The target was the transcription and mRNA export factor SUS1 from Pichiaceae: MSDLYEKIQGELVSSGKYKEIYNLLETELRNSGWYDNFLNLTIDTVEGTPDSDLQFGKLVNMLQDKGIESVPDEVKVKVLQKIAQFLDDVVE

The starting binder was a 122-residue nanobody: QVQLQESGGGLVQAGGSLRLSCAKSGRIALTLIMGWFRQAPGKEREFVAAIMMSSGITNYADSVKGRFTILRDKGMNTAYLQMNSLEPEDTAVYYCAALVLDILANSMDLFWGQGTQVTVSS

Here is the predicted structure of the unmutated complex.
């Protein structure tokens, strides 16, 4: 498990493919509305509450409570599929 | 595993300046937010500043607005805290924090550095 993770990470870094995966993830988070909701929550909190500690604390707590589950499955699948495509292209 | 390394702390006279740095290792994961917290002896850890790494949007505690500036280097997964007009009340251990999304590990977690001491003498 961690051995496989380290091998995949190593291939993505050494090949430079890491940046393509990173850009795909950002794009899909924006397209799904996840990133916009995240940004809007931050803006709404600042405009509605002058106490910045409370605003940031609420955001962090929300993300910690939901964790990876807040990311749409479609986004996770697209990113994992791209990694799999890369691995197929690299392995003869 | 993600690791955060702070640097730049030290002793400075009131009215002086310091710049803290925080660098994240474990590069495959997406850094969503980097921020700084501080803890003075006998007090709870308090928020100082944060920056959204993609957009550059910043947020500051009221106590540091106008004196501190958080900056980012997207390519280096690094955040900086420029601290100006330092006061003895700013004396604390400053901790870097990062919210990190790792699709390959299927995780989203908040990571903390070990902290760097800032001491402001009167």
């Amino acid at each position: 498990m961690s051995d496989l993770y380290e091998k995949i990470q190593g291939e993505l870094v050494s090949s430079g493919k890491y940046k393509e995966i990173y850009n795909l993830l950002e794009t899909e988070l924006r397209n799904s509305g996840w990133y916009d909701n995240f940004l809007n929550l931050t803006i709404d909190t600042v405009e509605g509450t002058p106490d910045s500690d409370l605003q940031f604390g609420k955001l962090v707590n929300m993300l910690q409570d939901k964790g990876i589950e807040s990311v749409p499955d479609e986004v996770k699948v697209k990113v994992l599929q791209k990694i799999a495509q890369f691995l197929d292209d690299v392995v003869e | 595993q993600v690791q955060l390394q702070e640097s730049g702390g030290g002793l400075v006279q009131a009215g002086g300046s310091l710049r803290l740095s925080c660098a994240k290792s474990g590069r495959i994961a997406l850094t969503l937010i980097m921020g700084w917290f501080r803890q003075a002896p006998g007090k709870e850890r308090e928020f100082v500043a944060a920056i959204m790494m993609s957009s550059g949007i910043t947020n500051y505690a009221d106590s540091v607005k106008g004196r501190f500036t958080i900056l980012r280097d997207k390519g280096m997964n690094t955040a900086y805290l420029q601290m100006n007009s330092l006061e003895p009340e700013d004396t604390a251990v400053y901790y870097c924090a990062a919210l990190v999304l790792d699709i390959l590990a299927n995780s989203m977690d908040l990571f903390w550095g070990q902290g760097t001491q800032v001491t402001v003498s009167s």

The site was almost entirely helical and largely hydrophobic. CDR1 lay along target Q9, Y18, Y22 and L25, while CDR2 met target Y35, F38 and L39 and the target's charged pair E26 and R30. CDR3 touched residues from target Y5 to L80, and the framework covered target F56. No binding data were measured; every structure and outcome here was predicted. Numbering runs sequentially along each chain, not by an antibody scheme, and residues belong to the binder unless marked as the target's.

When R27L, L30V, S107W and M108N were introduced, the predicted verdict was impaired binding. M108 had rested against target W34, L63 and G67, and L30 against target Y22, L25 and E26. A polar asparagine and a shorter valine may have served these surfaces poorly, but the mutant could not be placed reliably and no single change could be blamed.

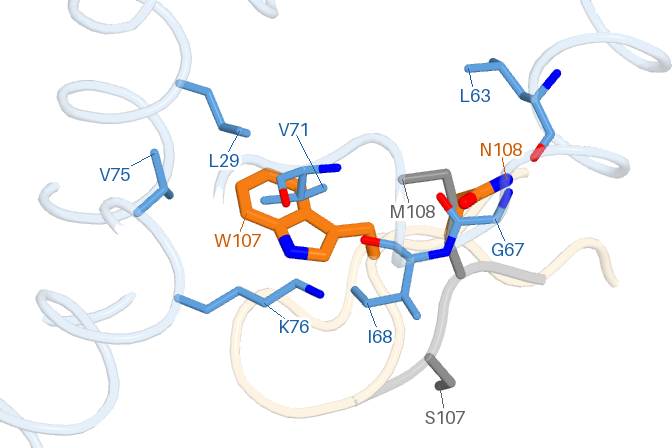
M108N and S107W are laid onto the earlier pose near target L63, G67 and I68, with old side chains gray, new ones orange and target residues blue. Dashes in these pictures mark polar contacts in a single prediction; the text counts only contacts that most of the models share.

In the I33F mutant, the modelled interaction was preserved. Isoleucine had packed against target F38 and F56, whereas phenylalanine only grazed target F56. The larger ring brought no evident benefit, and the starting sequence remained the working design.

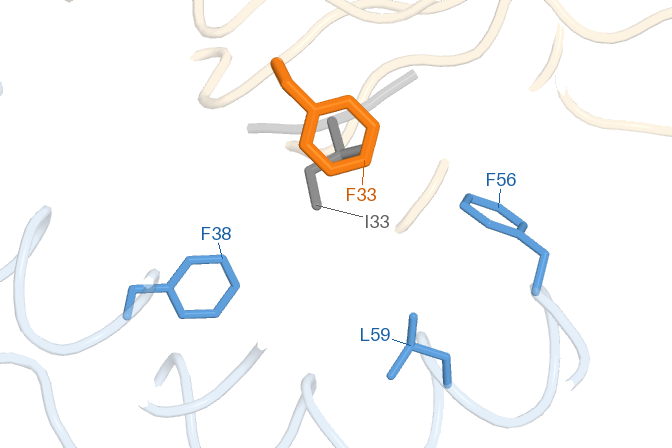
I33F is shown beside target F38, F56 and L59.

Engineered into the working design, N106G loosened predicted binding. The asparagine had leaned on target I68, and without it no dependable pose emerged. Glycine may have cost both that contact and some of the rigidity of CDR3.

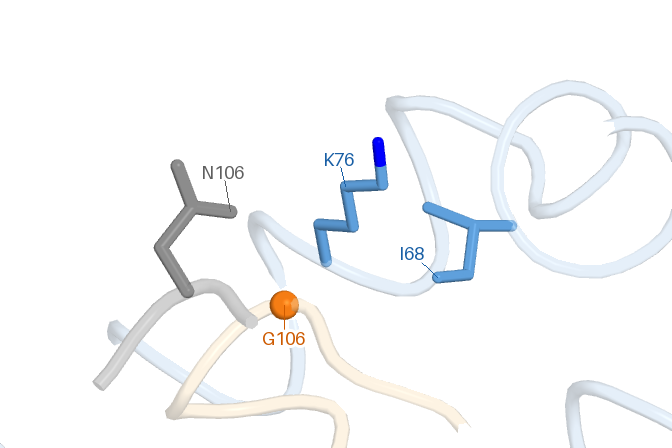
N106G is shown with target I68 and K76.

With S54P and L101I introduced, the computed verdict was essentially no change. Proline gave up the serine's hydrogen bonds to target E26 and R30 but lay against target E26 and Y35. L101 had packed against target L25 and V71, while isoleucine made only light contacts. New contacts from T31 and M76 to target Y22 may have compensated. Neither change was kept.

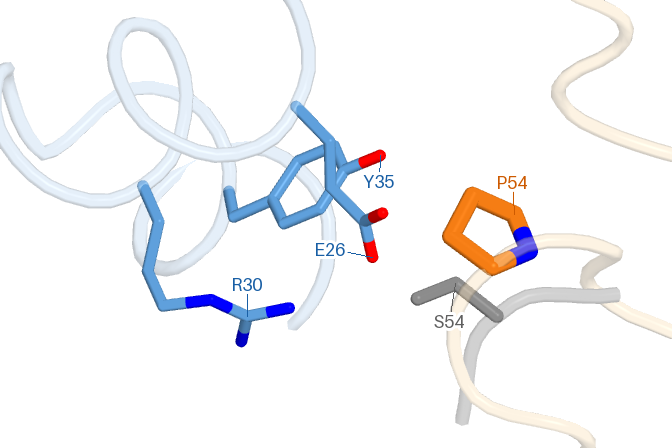
S54P is shown with target E26, R30 and Y35.

In the mutant with L101S and L110Y, the predicted interaction was greatly weakened. The leucines had covered nonpolar side chains, L101 at target L25 and V71 and L110 at target V60. Serine may have been too small and polar, or tyrosine too bulky, but there was no trustworthy pose to distinguish these explanations.

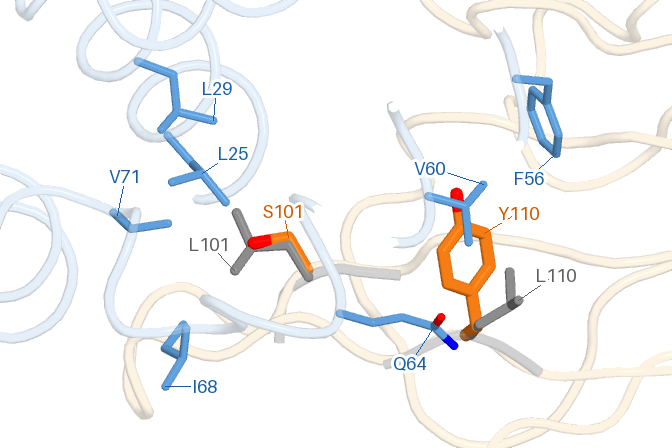
L101S and L110Y are laid onto the earlier pose near target L25, V60 and V71.

Built into the working design, A29P, L30I, D102V and I103A sharply loosened predicted binding and left the pose uncertain. Valine could not replace the hydrogen bond from D102 to target Y5, and alanine probably could not span target L25, V79 and L80 as I103 had. The CDR1 changes, near target Y18 and Y22, may also have contributed.

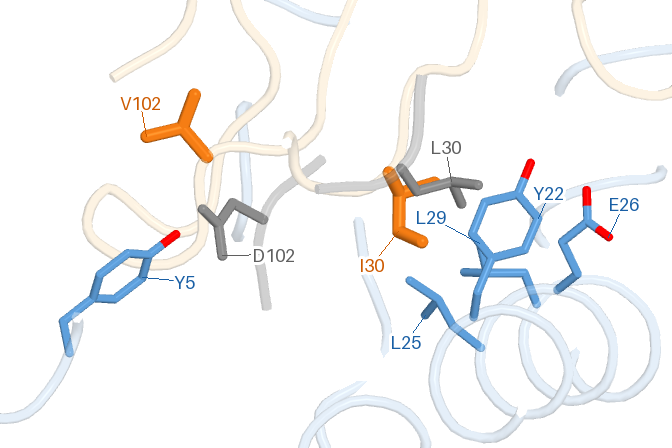
L30I and D102V are laid onto the earlier pose near target Y5, Y22, L25 and E26.

When R27H was introduced, the predicted verdict was a large improvement. Arginine had offered only a backbone hydrogen bond to target Y18, whereas histidine nestled against target V13 and Y18, suggesting that a compact ring suited this nonpolar patch better than a long, charged chain. Elsewhere, I33 reached target L59, and binder Q1 and N59 gained hydrogen bonds, although S54 lost its bond to target R30. This mutant became the working design.

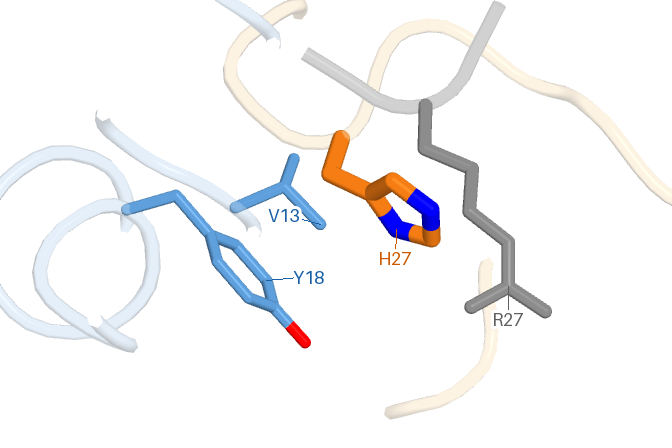
R27H is shown beside target V13 and Y18.

In the mutant with L99F and L110G, the modelled interaction was strengthened. Phenylalanine retained the leucine's contacts with target V60, L63 and Q64 and added target F38, plausibly a favorable meeting of aromatic rings. Glycine surrendered most of the contact with target V60 but may have made room for the new ring. Meanwhile, H27 moved from target V13 and Y18 to target Q9, and I28 gained a backbone hydrogen bond to that glutamine. Both changes were carried forward.

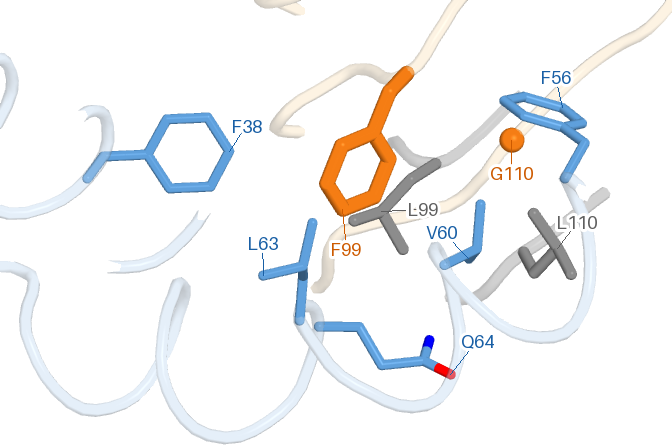
L99F and L110G are shown with target F38, F56, V60, L63 and Q64.

Added to the working design, I57M, A98V, S107G and D109I greatly loosened predicted binding. Methionine kept target L39 and added target I43, while the other positions had made only glancing contacts to begin with. The contacts did not explain so large a loss.

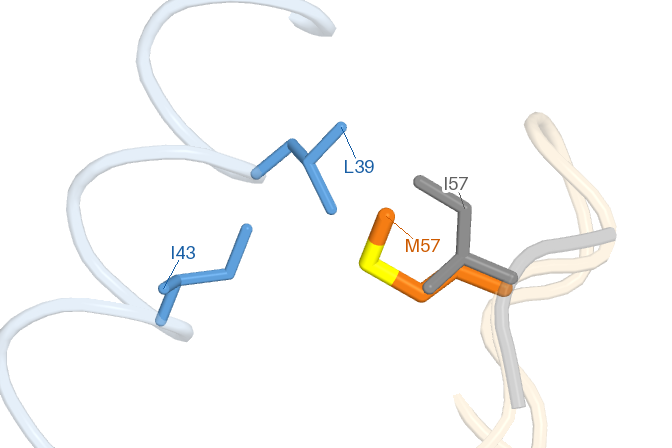
I57M is shown beside target L39 and I43.

With I28V, L30E, A97L and F111N introduced, the computed verdict was severe impairment, and the pose shifted. Valine lost the hold that I28 had on target Q9, I21 and I83. Glutamate merely brushed target Y22, where leucine had packed against target Y22, L25 and E26. A negative charge beside a nonpolar patch and another glutamate was a plausible cause, though it was not tested alone. Positions 97 and 111 stayed near target F56.

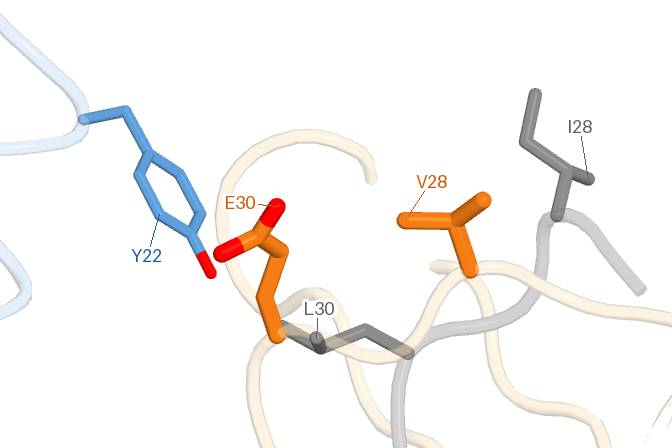
I28V and L30E are shown near target Y22, with the old binder laid onto the new pose.

In the S54Q mutant, the predicted interaction was maintained. Glutamine traded a hydrogen bond to target R30 for packing against target E26 and still touched target Y35. The exchange appeared even, and the working design kept its serine.

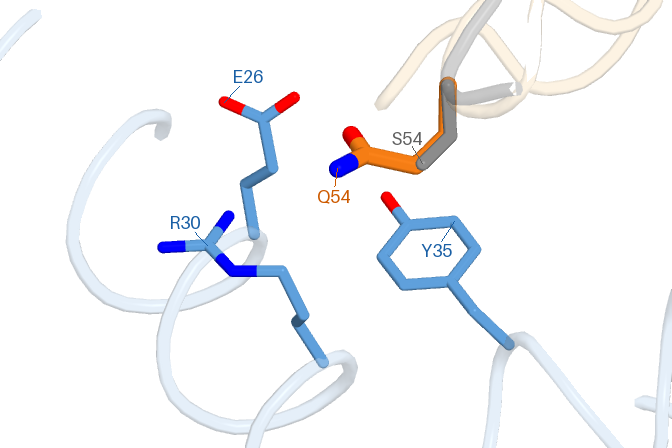
S54Q is shown with target E26, R30 and Y35.

Engineered into the working design, F99Y and F111L loosened modelled binding. Tyrosine gained a hydrogen bond to the backbone of target V60 but lost target Q64, and both I33 and M52 came away from target F38. Accommodating the hydroxyl may have disturbed this hydrophobic cluster. Position 111 only skimmed target F56 before and after, though an indirect effect remained possible.

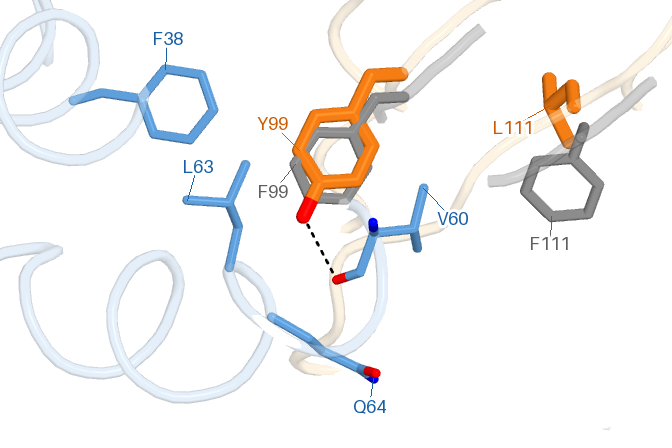
F99Y and F111L are shown with target F38, V60, L63 and Q64.

When I28P and G110L were introduced, the predicted verdict was a large impairment. Proline touched a broad patch from target Q9 to Y22, but the backbone hydrogen bond moved from the former to the latter, consistent with proline having no amide hydrogen to donate. The restored leucine lay against target F56 and V60. Elsewhere, T31 lost its bond to target Y22 and binder L101 left target W34 and I68, so the added local contact may have come at the expense of the wider fit.

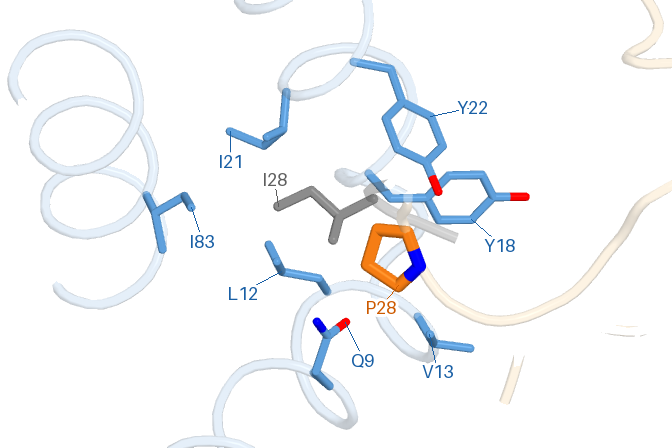
I28P is shown among target Q9, L12, V13, Y18 and Y22.

In the mutant with M53R and S54Q, the computed interaction was about the same. M53 had made no lasting contact, whereas arginine formed a salt bridge with target E26. Glutamine stayed on target Y35 without the serine's bond to target R30, and L30 lost target E26. These gains and losses may have cancelled, and the working design stood.

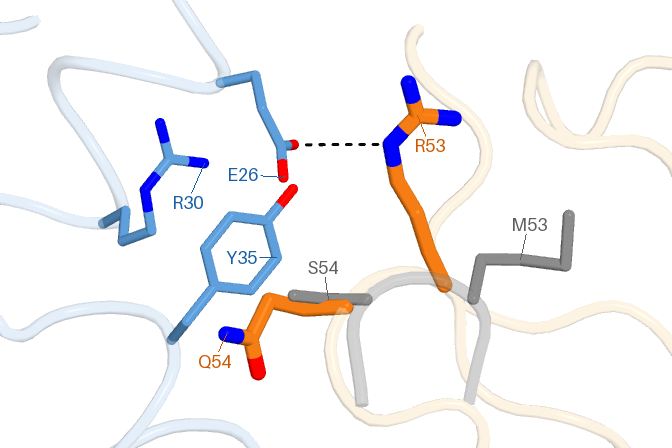
M53R and S54Q are shown with target E26, R30 and Y35.

Built into the working design, A97W and L101K severely loosened predicted binding. Both positions lay in CDR3, where A97 had sat against target F56, and L101 against target W34 and I68. No reliable pose was found; tryptophan may have crowded the first site, or lysine may have buried a charge in the second. Neither change was kept.

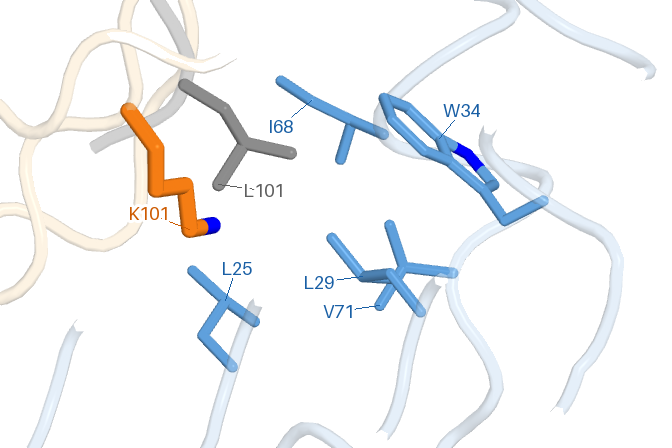
L101K is shown near target L25, W34, I68 and V71.

With L30M, M53R, S54Q and A98F introduced, the predicted verdict was improved binding. Methionine held target Y22 and L25 but released target E26, which formed a salt bridge with R53 and packed against Q54. R53 also hydrogen-bonded to target Y35, while F98, like alanine, hardly reached target F56. K24 and the backbone of H27 gained hydrogen bonds to target Y22, as they had with M53R and S54Q alone. Because that CDR2 pair had been neutral by itself, the gain appeared to need L30M, A98F or both, perhaps with the flexible methionine helping arginine settle. All four changes were carried forward.

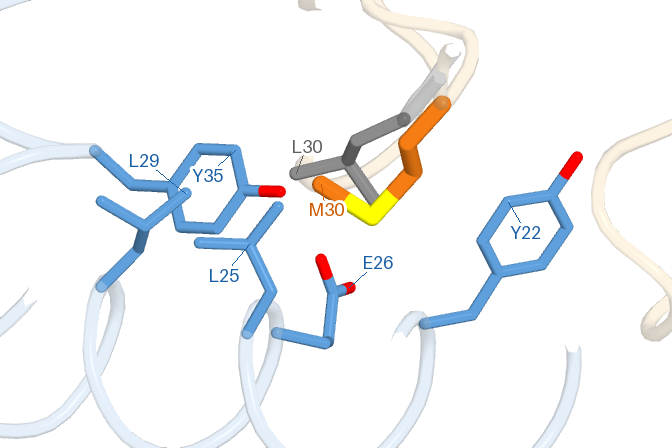
L30M is shown with target Y22, L25, E26 and Y35.

In the D102G mutant, the modelled interaction was greatly weakened. Aspartate had both packed against target Y5 and hydrogen-bonded to it, whereas glycine only grazed target L25. K24 and H27 also lost their bonds to target Y22, suggesting that D102 helped to position the binder well beyond its own contact. The change was discarded.

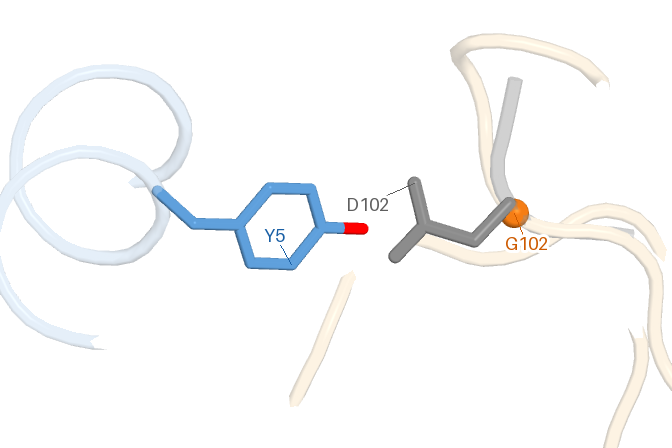
D102G is shown beside target Y5.

The best design carried R27H, L30M, M53R, S54Q, A98F, L99F and L110G. It had a confidently modelled interface and was predicted to bind far better than the start: QVQLQESGGGLVQAGGSLRLSCAKSGHIAMTLIMGWFRQAPGKEREFVAAIMRQSGITNYADSVKGRFTILRDKGMNTAYLQMNSLEPEDTAVYYCAFFVLDILANSMDGFWGQGTQVTVSS

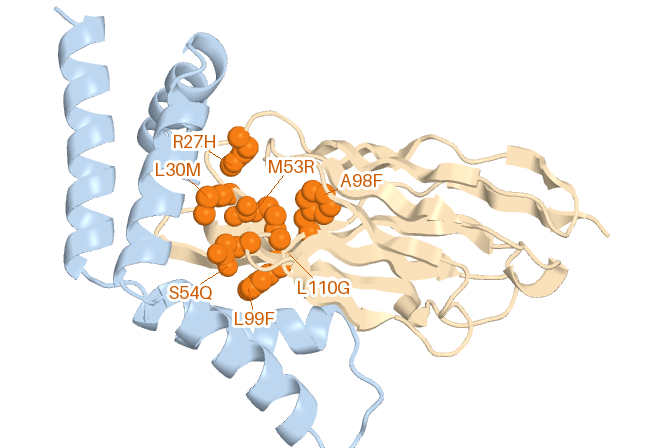
The whole final complex is shown with the target pale blue, the binder pale orange and the side chains that differ from the start as orange spheres.

The predictions favored hydrophobic coverage of the target's helices, held in place by a few polar contacts. In CDR1 they favored histidine at 27, the clearest single gain, with isoleucine at 28 near target Q9 and leucine or methionine at 30 on target Y22 and L25. In CDR3 they favored phenylalanine at 99 near target F38, paired with glycine at 110, and nonpolar side chains at 101, 103 and 108. D102 on target Y5 and N106 on target I68 were worth keeping, since glycine at either weakened predicted binding. Position 54 tolerated serine, proline or glutamine, and arginine at 53 complemented target E26 without evidence of a gain by itself. The changes to avoid, although seen only in combinations, were charged or polar side chains at 30, 101 and 108, proline or valine at 28, tyrosine at 99, and added bulk at 97 or 110.